A site built from a short stretch of helix and neighbouring loops poses a mixed chemical problem: hydrophobic side chains, carboxylates and exposed backbone lie close together, and a binder has to accommodate them all. Here the site belongs to a tail fiber assembly protein from Pseudomonas, and the binder is an 86-residue minibinder. All structures, and all judgements of whether binding rises, falls or holds, are computed rather than measured.

Target sequence: MITLHILVPDLPPQEELPPPALDPVVAAQNQIAHLRAEADYAIRHLQDAVDIDDATAAELTTLKACKKYRVALSRVPEQEGYPLAIDWPAAS

Starting binder: SPPSRADLERLMRNFRDTIEALLRHRAANGGGAGADDDEDEAYTRGALRAIRRVFRKKFPDAPDLADAAVARARAIILDVIRLVKQ

Backbone model:
Amino acid sequence: MITLHILVPDLPPQEELPPPALDPVVAAQNQIAHLRAEADYAIRHLQDAVDIDDATAAELTTLKACKKYRVALSRVPEQEGYPLAIDWPAAS
Amino acid sequence: SPPSRADLERLMRNFRDTIEALLRHRAANGGGAGADDDEDEAYTRGALRAIRRVFRKKFPDAPDLADAAVARARAIILDVIRLVKQ
């Protein structure tokens, strides 16, 4: 009785579980996808500037930072606190 | 070496953003009679355990820091729950 409730938040009946009230994995996946899409858009923009020889040194630096950010996003599911305590990489 | 204040503030801001996103997602998809206090309390316990694990792994030589982070995170979660419901 007591011990099982301490280890796991109030579990629903096992045979047909209702959807979790919070679905942290789905929410984390949606946030990763959202942040990835923003980075993809910025990368395409910066790469277009490179492709037409109009990129500044600052834009080249930002392009590298955006790519590092995407790599860090792909590793979020490997974090110790995933999905409830995520250390989100810095966008800048 | 001990973490900088800026590193700690960044981690806590990240945790707030995650908590807010999860609770807003629940509010948008919860339907029904709305979330009850038991579900909020279960979420809170799970999130605090995860935060403690992260701090113990990142700062194993500073156990008081994990305790402080959990206490601050509890306040953040309660504030976010109030914000999302209002």

Each variant is made from the parent sequence, meaning the best design so far, and its replacements are carried forward only if it ranks higher. All replacements are in the binder.

The first variant changes asparagine 14 to glutamate in helix 1 and valine 54 to tyrosine in helix 2. The starting binder has no reliable placement on the target, so its contacts are unknown. Versus the parent sequence, this variant is probably the weaker binder. Its placement is also uncertain, leaving the result unexplained.

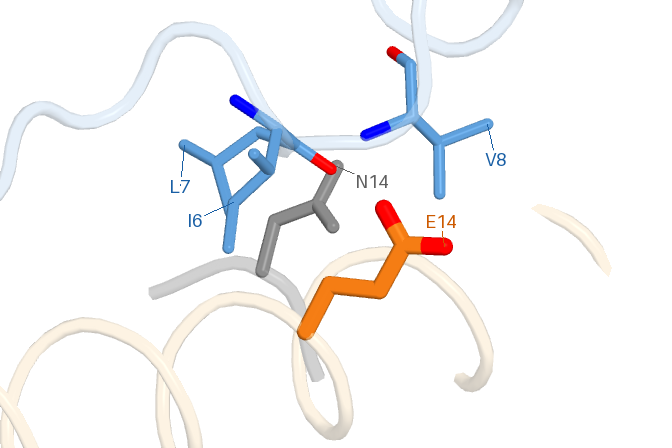
Asparagine 14 to glutamate, with the old binder overlaid on the new pose near target Ile6, Leu7 and Val8 (old side chain gray, new orange, target residues blue). The close-ups each come from a single predicted structure, whose polar contacts are dashed; the description keeps to bonds found in a majority of the models.

Alanine 50 to valine puts a branched side chain in helix 2. The variant looks like a worse binder than the parent sequence. No dependable contacts emerge, though valine's lower helix propensity may contribute.

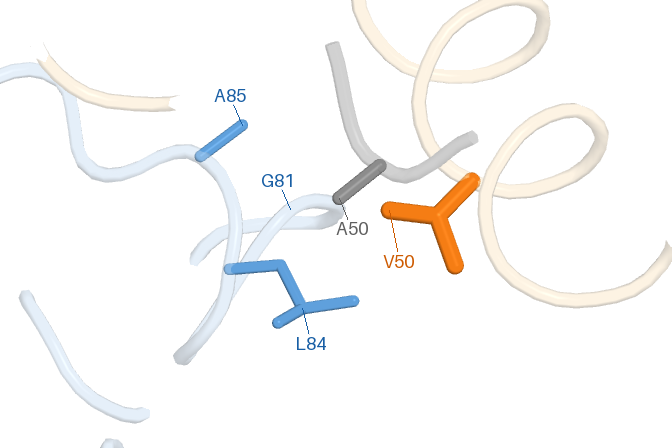
Alanine 50 to valine, with target Gly81, Leu84 and Ala85.

Alanine 47 to leucine enlarges a side chain one turn earlier. With this replacement, the binder is expected to bind less tightly. The model is too uncertain to say why.

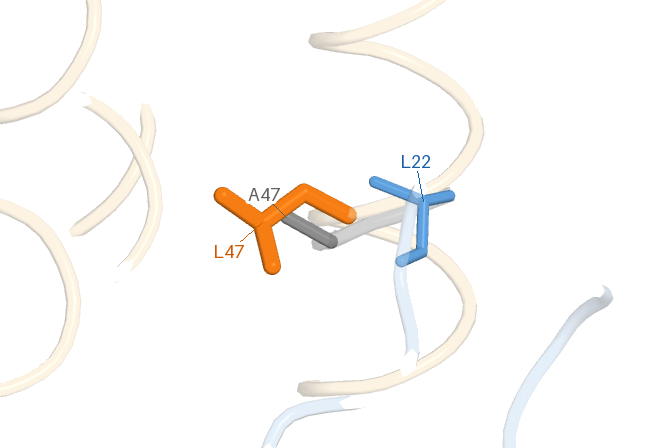
Alanine 47 to leucine, overlaid near target Leu22.

Leucine 23 to methionine, in helix 1, is paired with valine 54 to alanine. Binding is expected to decrease relative to the parent sequence. The complex remains poorly defined, and neither replacement can be singled out.

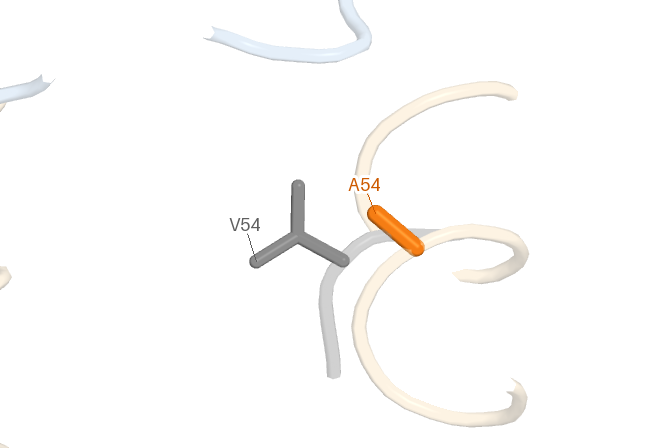
Valine 54 to alanine, with no target residue close enough to draw.

Aspartate 17 to arginine reverses a charge in helix 1. Versus the parent sequence, this variant is probably the stronger binder, and it becomes the new parent. The binder now adopts a credible pose, but Arg17 makes no persistent contact that explains it. Positive charge may suit a site bearing the target's Glu80 and Asp87.

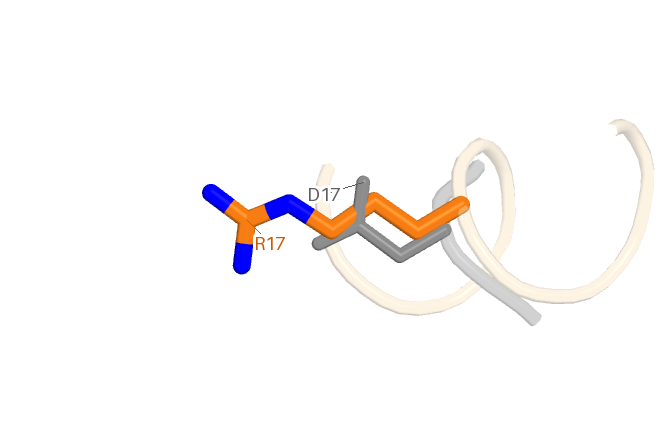
Aspartate 17 to arginine, with no target residue within drawing range.

Isoleucine 51 to tryptophan and valine 54 to histidine alter helix 2, where Ile51 grazes target Ala85 and Val54 rests against target Glu80. The variant looks like a far worse binder than the parent sequence. It cannot be placed reliably, perhaps because one or both rings crowd the target loop.

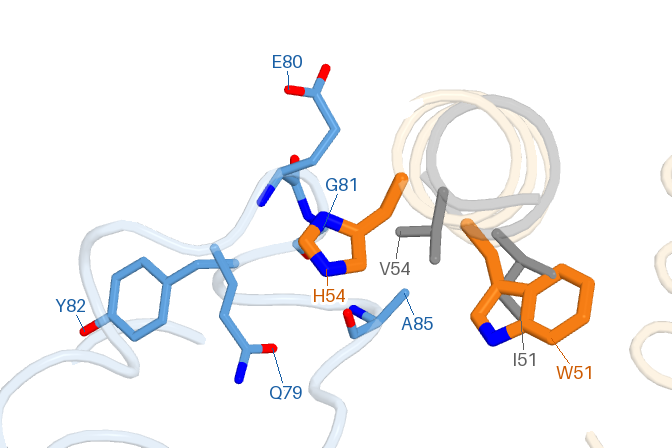
Valine 54 to histidine and isoleucine 51 to tryptophan, overlaid near target Glu80, Gly81, Tyr82 and Ala85.

Isoleucine 51 to phenylalanine changes only the residue that grazes target Ala85. With this replacement, the binder is expected to bind much less tightly. The pose becomes uncertain, as it does with tryptophan, suggesting that this position has little room for an aromatic ring.

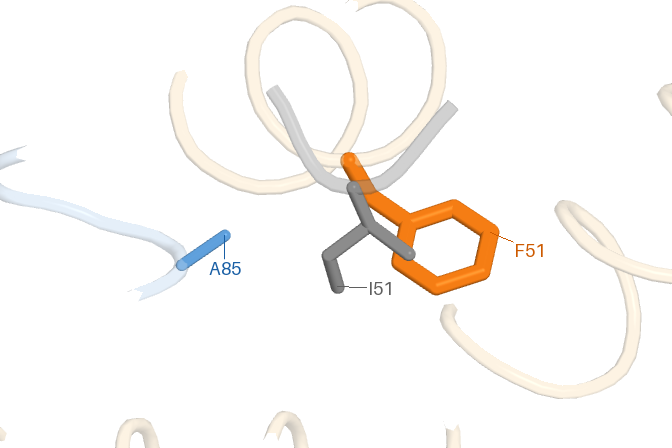
Isoleucine 51 to phenylalanine, with target Ala85.

Tyrosine 43 to glutamine replaces a helix 2 ring that lies against target Leu84. Binding is expected to fall sharply relative to the parent sequence. No trustworthy pose remains. A flexible polar amide is probably a poor substitute for a broad ring over leucine.

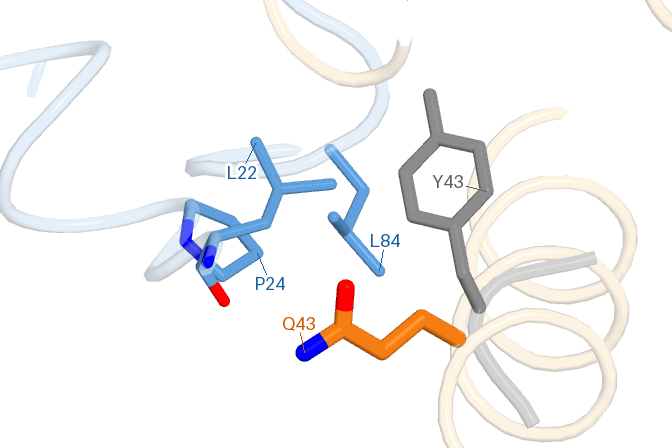
Tyrosine 43 to glutamine, overlaid near target Leu22, Pro24 and Leu84.

Alanine 21 to isoleucine enlarges a helix 1 residue that has no consistent target contact. Versus the parent sequence, this variant is probably the stronger binder by a wide margin, and it is carried forward. Ile21 packs against target Gln31 and Trp88, apparently filling space that alanine cannot reach. Binder Thr18 also gains packing with target Leu84 and Ile86 and a hydrogen bond to the Ile86 backbone, while binder Phe15 loses contact with Ile86.

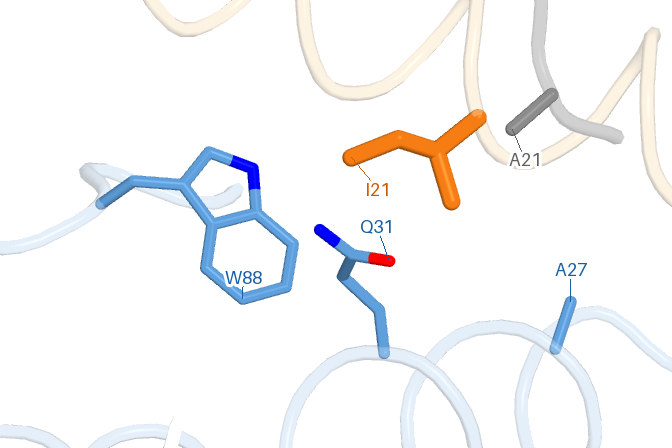
Alanine 21 to isoleucine, with target Ala27, Gln31 and Trp88.

Leucine 22 to isoleucine accompanies glycine 46 to alanine. Leu22, in helix 1, contacts target Pro24, Ala27 and Leu84, while Gly46, in helix 2, just reaches Leu84. The variant looks like a better binder than the parent sequence, and both replacements are kept. Ile22 retains target Pro24 and Leu84, and Ala46 brushes target Leu17 and Leu84. Binder Phe15, Ile21 and His25 gain contacts with target Ile86, Ala27 and Val26, respectively, as binder Ile51 leaves target Ala85. Better seating or a steadier helix 2 could be responsible, but the two replacements are not tested separately.

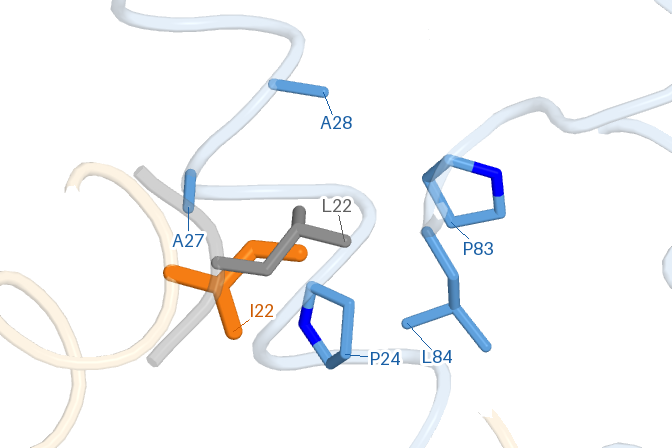
Leucine 22 to isoleucine, with target Pro24, Ala27 and Leu84.

Asparagine 14 to histidine replaces an amide that packs against target Asp87 and Trp88 and hydrogen-bonds to Asp87 and the Trp88 backbone. With histidine, the binder is expected to bind far less tightly. Its placement becomes unreliable, plausibly because the larger ring cannot reproduce the amide's hydrogen-bond geometry.

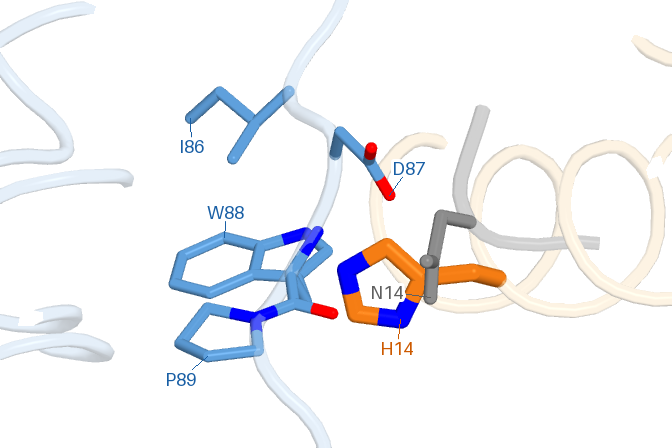
Asparagine 14 to histidine, overlaid near target Ile86, Asp87, Trp88 and Pro89.

Histidine 25 to leucine is combined with alanine 50 to isoleucine. His25, in helix 1, lies on target Val26 and Ala27, and Ala50 on target Leu84. Binding is expected to decrease greatly relative to the parent sequence. Leu25 keeps only Ala27, Ile50 meets target Gly81 and Leu84, and binder Arg53 loses its packing and backbone hydrogen bond with target Glu80. Bulk at position 50 may push helix 2 from the loop, although Leu25 could also contribute.

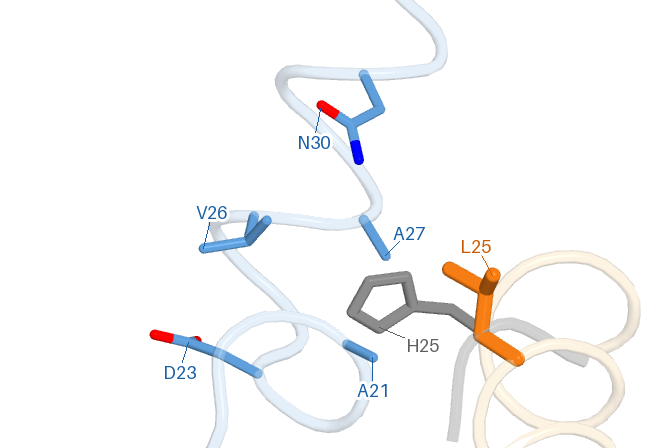
Histidine 25 to leucine, with target Asp23, Val26, Ala27 and Asn30.

Threonine 18 to valine exchanges a hydroxyl for a methyl in helix 1. Thr18 contacts target Leu84 and Ile86 and hydrogen-bonds to the Ile86 backbone and to Trp88. Versus the parent sequence, this variant is probably a much weaker binder. It has no well-defined pose. Since the two side chains are nearly the same shape, loss of the hydroxyl's bonds is the likely cause.

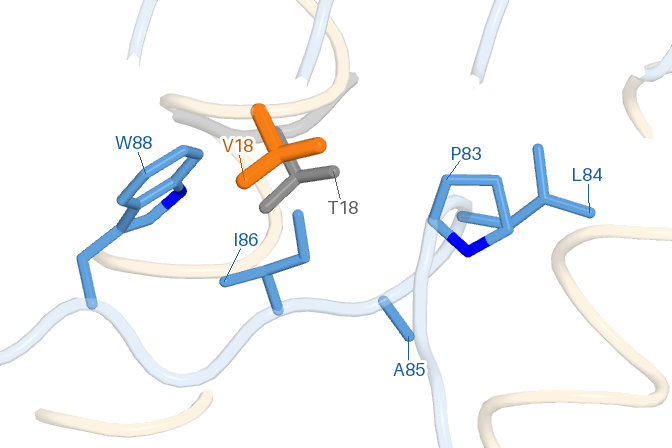
Threonine 18 to valine, overlaid near target Leu84, Ile86 and Trp88.

Isoleucine 21 to methionine comes with lysine 57 to arginine. Ile21 touches target Ala27, Gln31 and Trp88, while Lys57, in helix 2, packs against target Glu80 and forms a salt bridge with it. The variant looks like neither a better nor a worse binder than the parent sequence, which is retained. Met21 keeps those partners and adds target Ala28, whereas Arg57 only skims Glu80. The effects may each be small or may cancel.

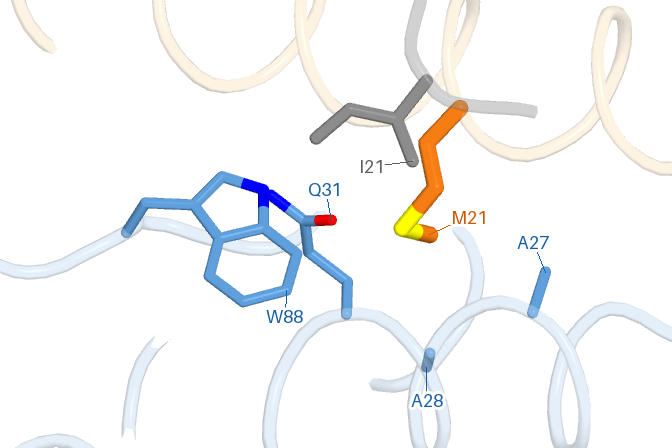
Isoleucine 21 to methionine, with target Ala27, Ala28, Gln31 and Trp88.

Phenylalanine 15 to valine, at a helix 1 contact with target Ala85 and Ile86, is paired with isoleucine 21 to leucine. With both, the binder is expected to bind about as tightly. Leu21 keeps isoleucine's partners and Val15 makes slight contact with Ile86. Binder Lys58 gains a salt bridge to target Asp87, and binder Val54 leaves target Glu80. Position 21 seems to accept several sizeable nonpolar side chains.

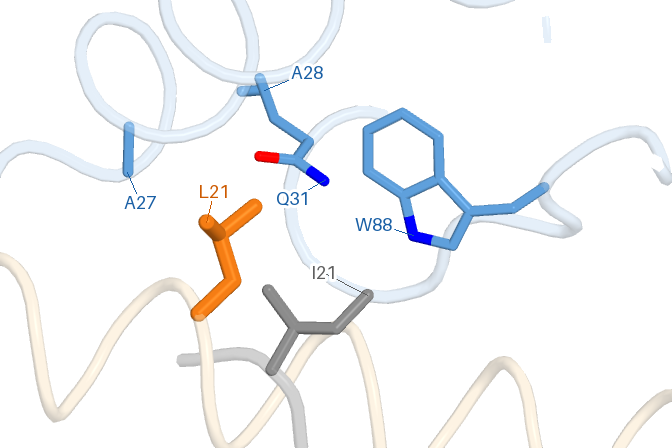
Isoleucine 21 to leucine, with target Ala27, Ala28, Gln31 and Trp88.

Histidine 25 to tyrosine enlarges the ring on target Val26 and Ala27. Binding is expected to stay roughly level with the parent sequence. Tyr25 keeps both contacts, reaches target Ala21 and Leu22, and hydrogen-bonds to the Ala21 backbone. The cost of displacing water may offset these additions.

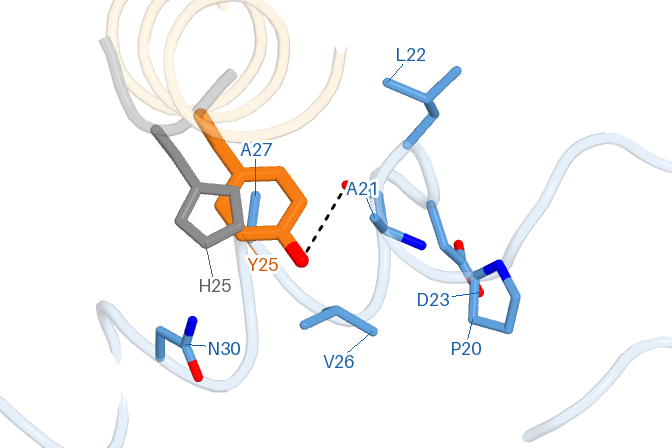
Histidine 25 to tyrosine, with target Ala21, Leu22, Val26 and Ala27.

Histidine 25 to arginine puts a long, charged side chain at the same contact. Versus the parent sequence, this variant is probably about as good a binder. Arg25 still covers target Val26 and Ala27, suggesting that this packing does not require a ring.

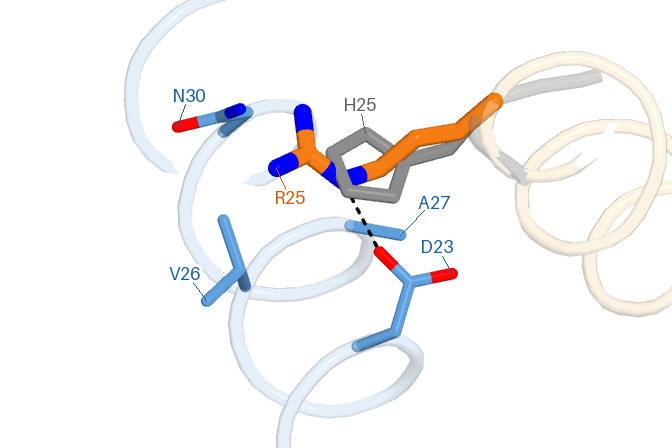
Histidine 25 to arginine, with target Asp23, Val26, Ala27 and Asn30.

Asparagine 14 to isoleucine is combined with alanine 47 to leucine. Asn14 hydrogen-bonds to target Asp87 and Trp88, and Ala47 lightly touches target Leu84. The variant looks like a far worse binder than the parent sequence. Its pose is unresolved, and either replacement could be responsible: isoleucine lacks the amide, and Leu47 alone is predicted to weaken the starting binder.

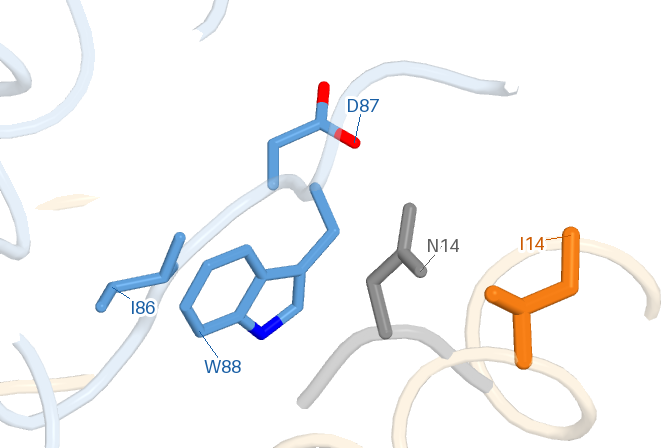
Asparagine 14 to isoleucine, overlaid near target Ile86, Asp87 and Trp88.

The best design overall carries aspartate 17 to arginine, alanine 21 to isoleucine, leucine 22 to isoleucine and glycine 46 to alanine. It is predicted to bind far better than the starting binder, through a confidently modelled interface.

Final sequence: SPPSRADLERLMRNFRRTIEIILRHRAANGGGAGADDDEDEAYTRAALRAIRRVFRKKFPDAPDLADAAVARARAIILDVIRLVKQ

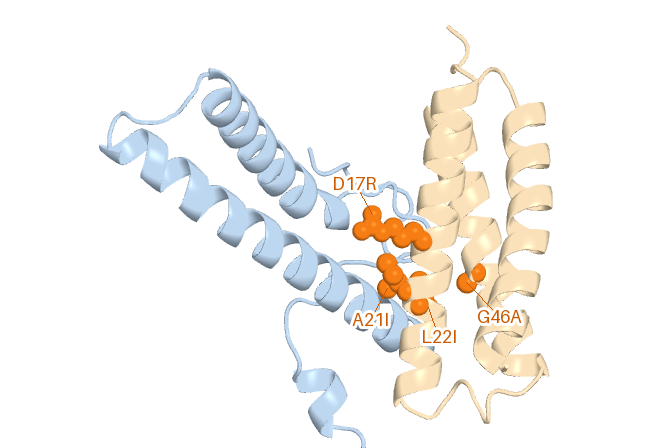
The final complex, with the target pale blue, the binder pale orange and side chains that differ from the start as orange spheres.

The predictions favor a binder whose helix 1 combines precise hydrogen bonding with nonpolar packing. Short polar side chains, Asn14 and Thr18, engage the target loop from Ile86 to Trp88, supported by binder Arg10 pairing with target Asp87 and binder Arg17 resting on target Trp88. Position 21 suits a sizeable hydrophobic residue spanning target Ala27, Gln31 and Trp88, while binder Ile22 covers target Pro24 and Leu84. Position 25 accepts histidine, tyrosine or arginine over target Val26 and Ala27.

On helix 2, the predictions favor keeping Tyr43, small residues at positions 46, 47 and 50 near target Leu84, and the salt bridges from Arg53 and Lys57 to target Glu80. They argue against replacing the amide at position 14 or the hydroxyl at 18, against aromatic rings at 51 and, less conclusively, against added bulk at 47 and 50.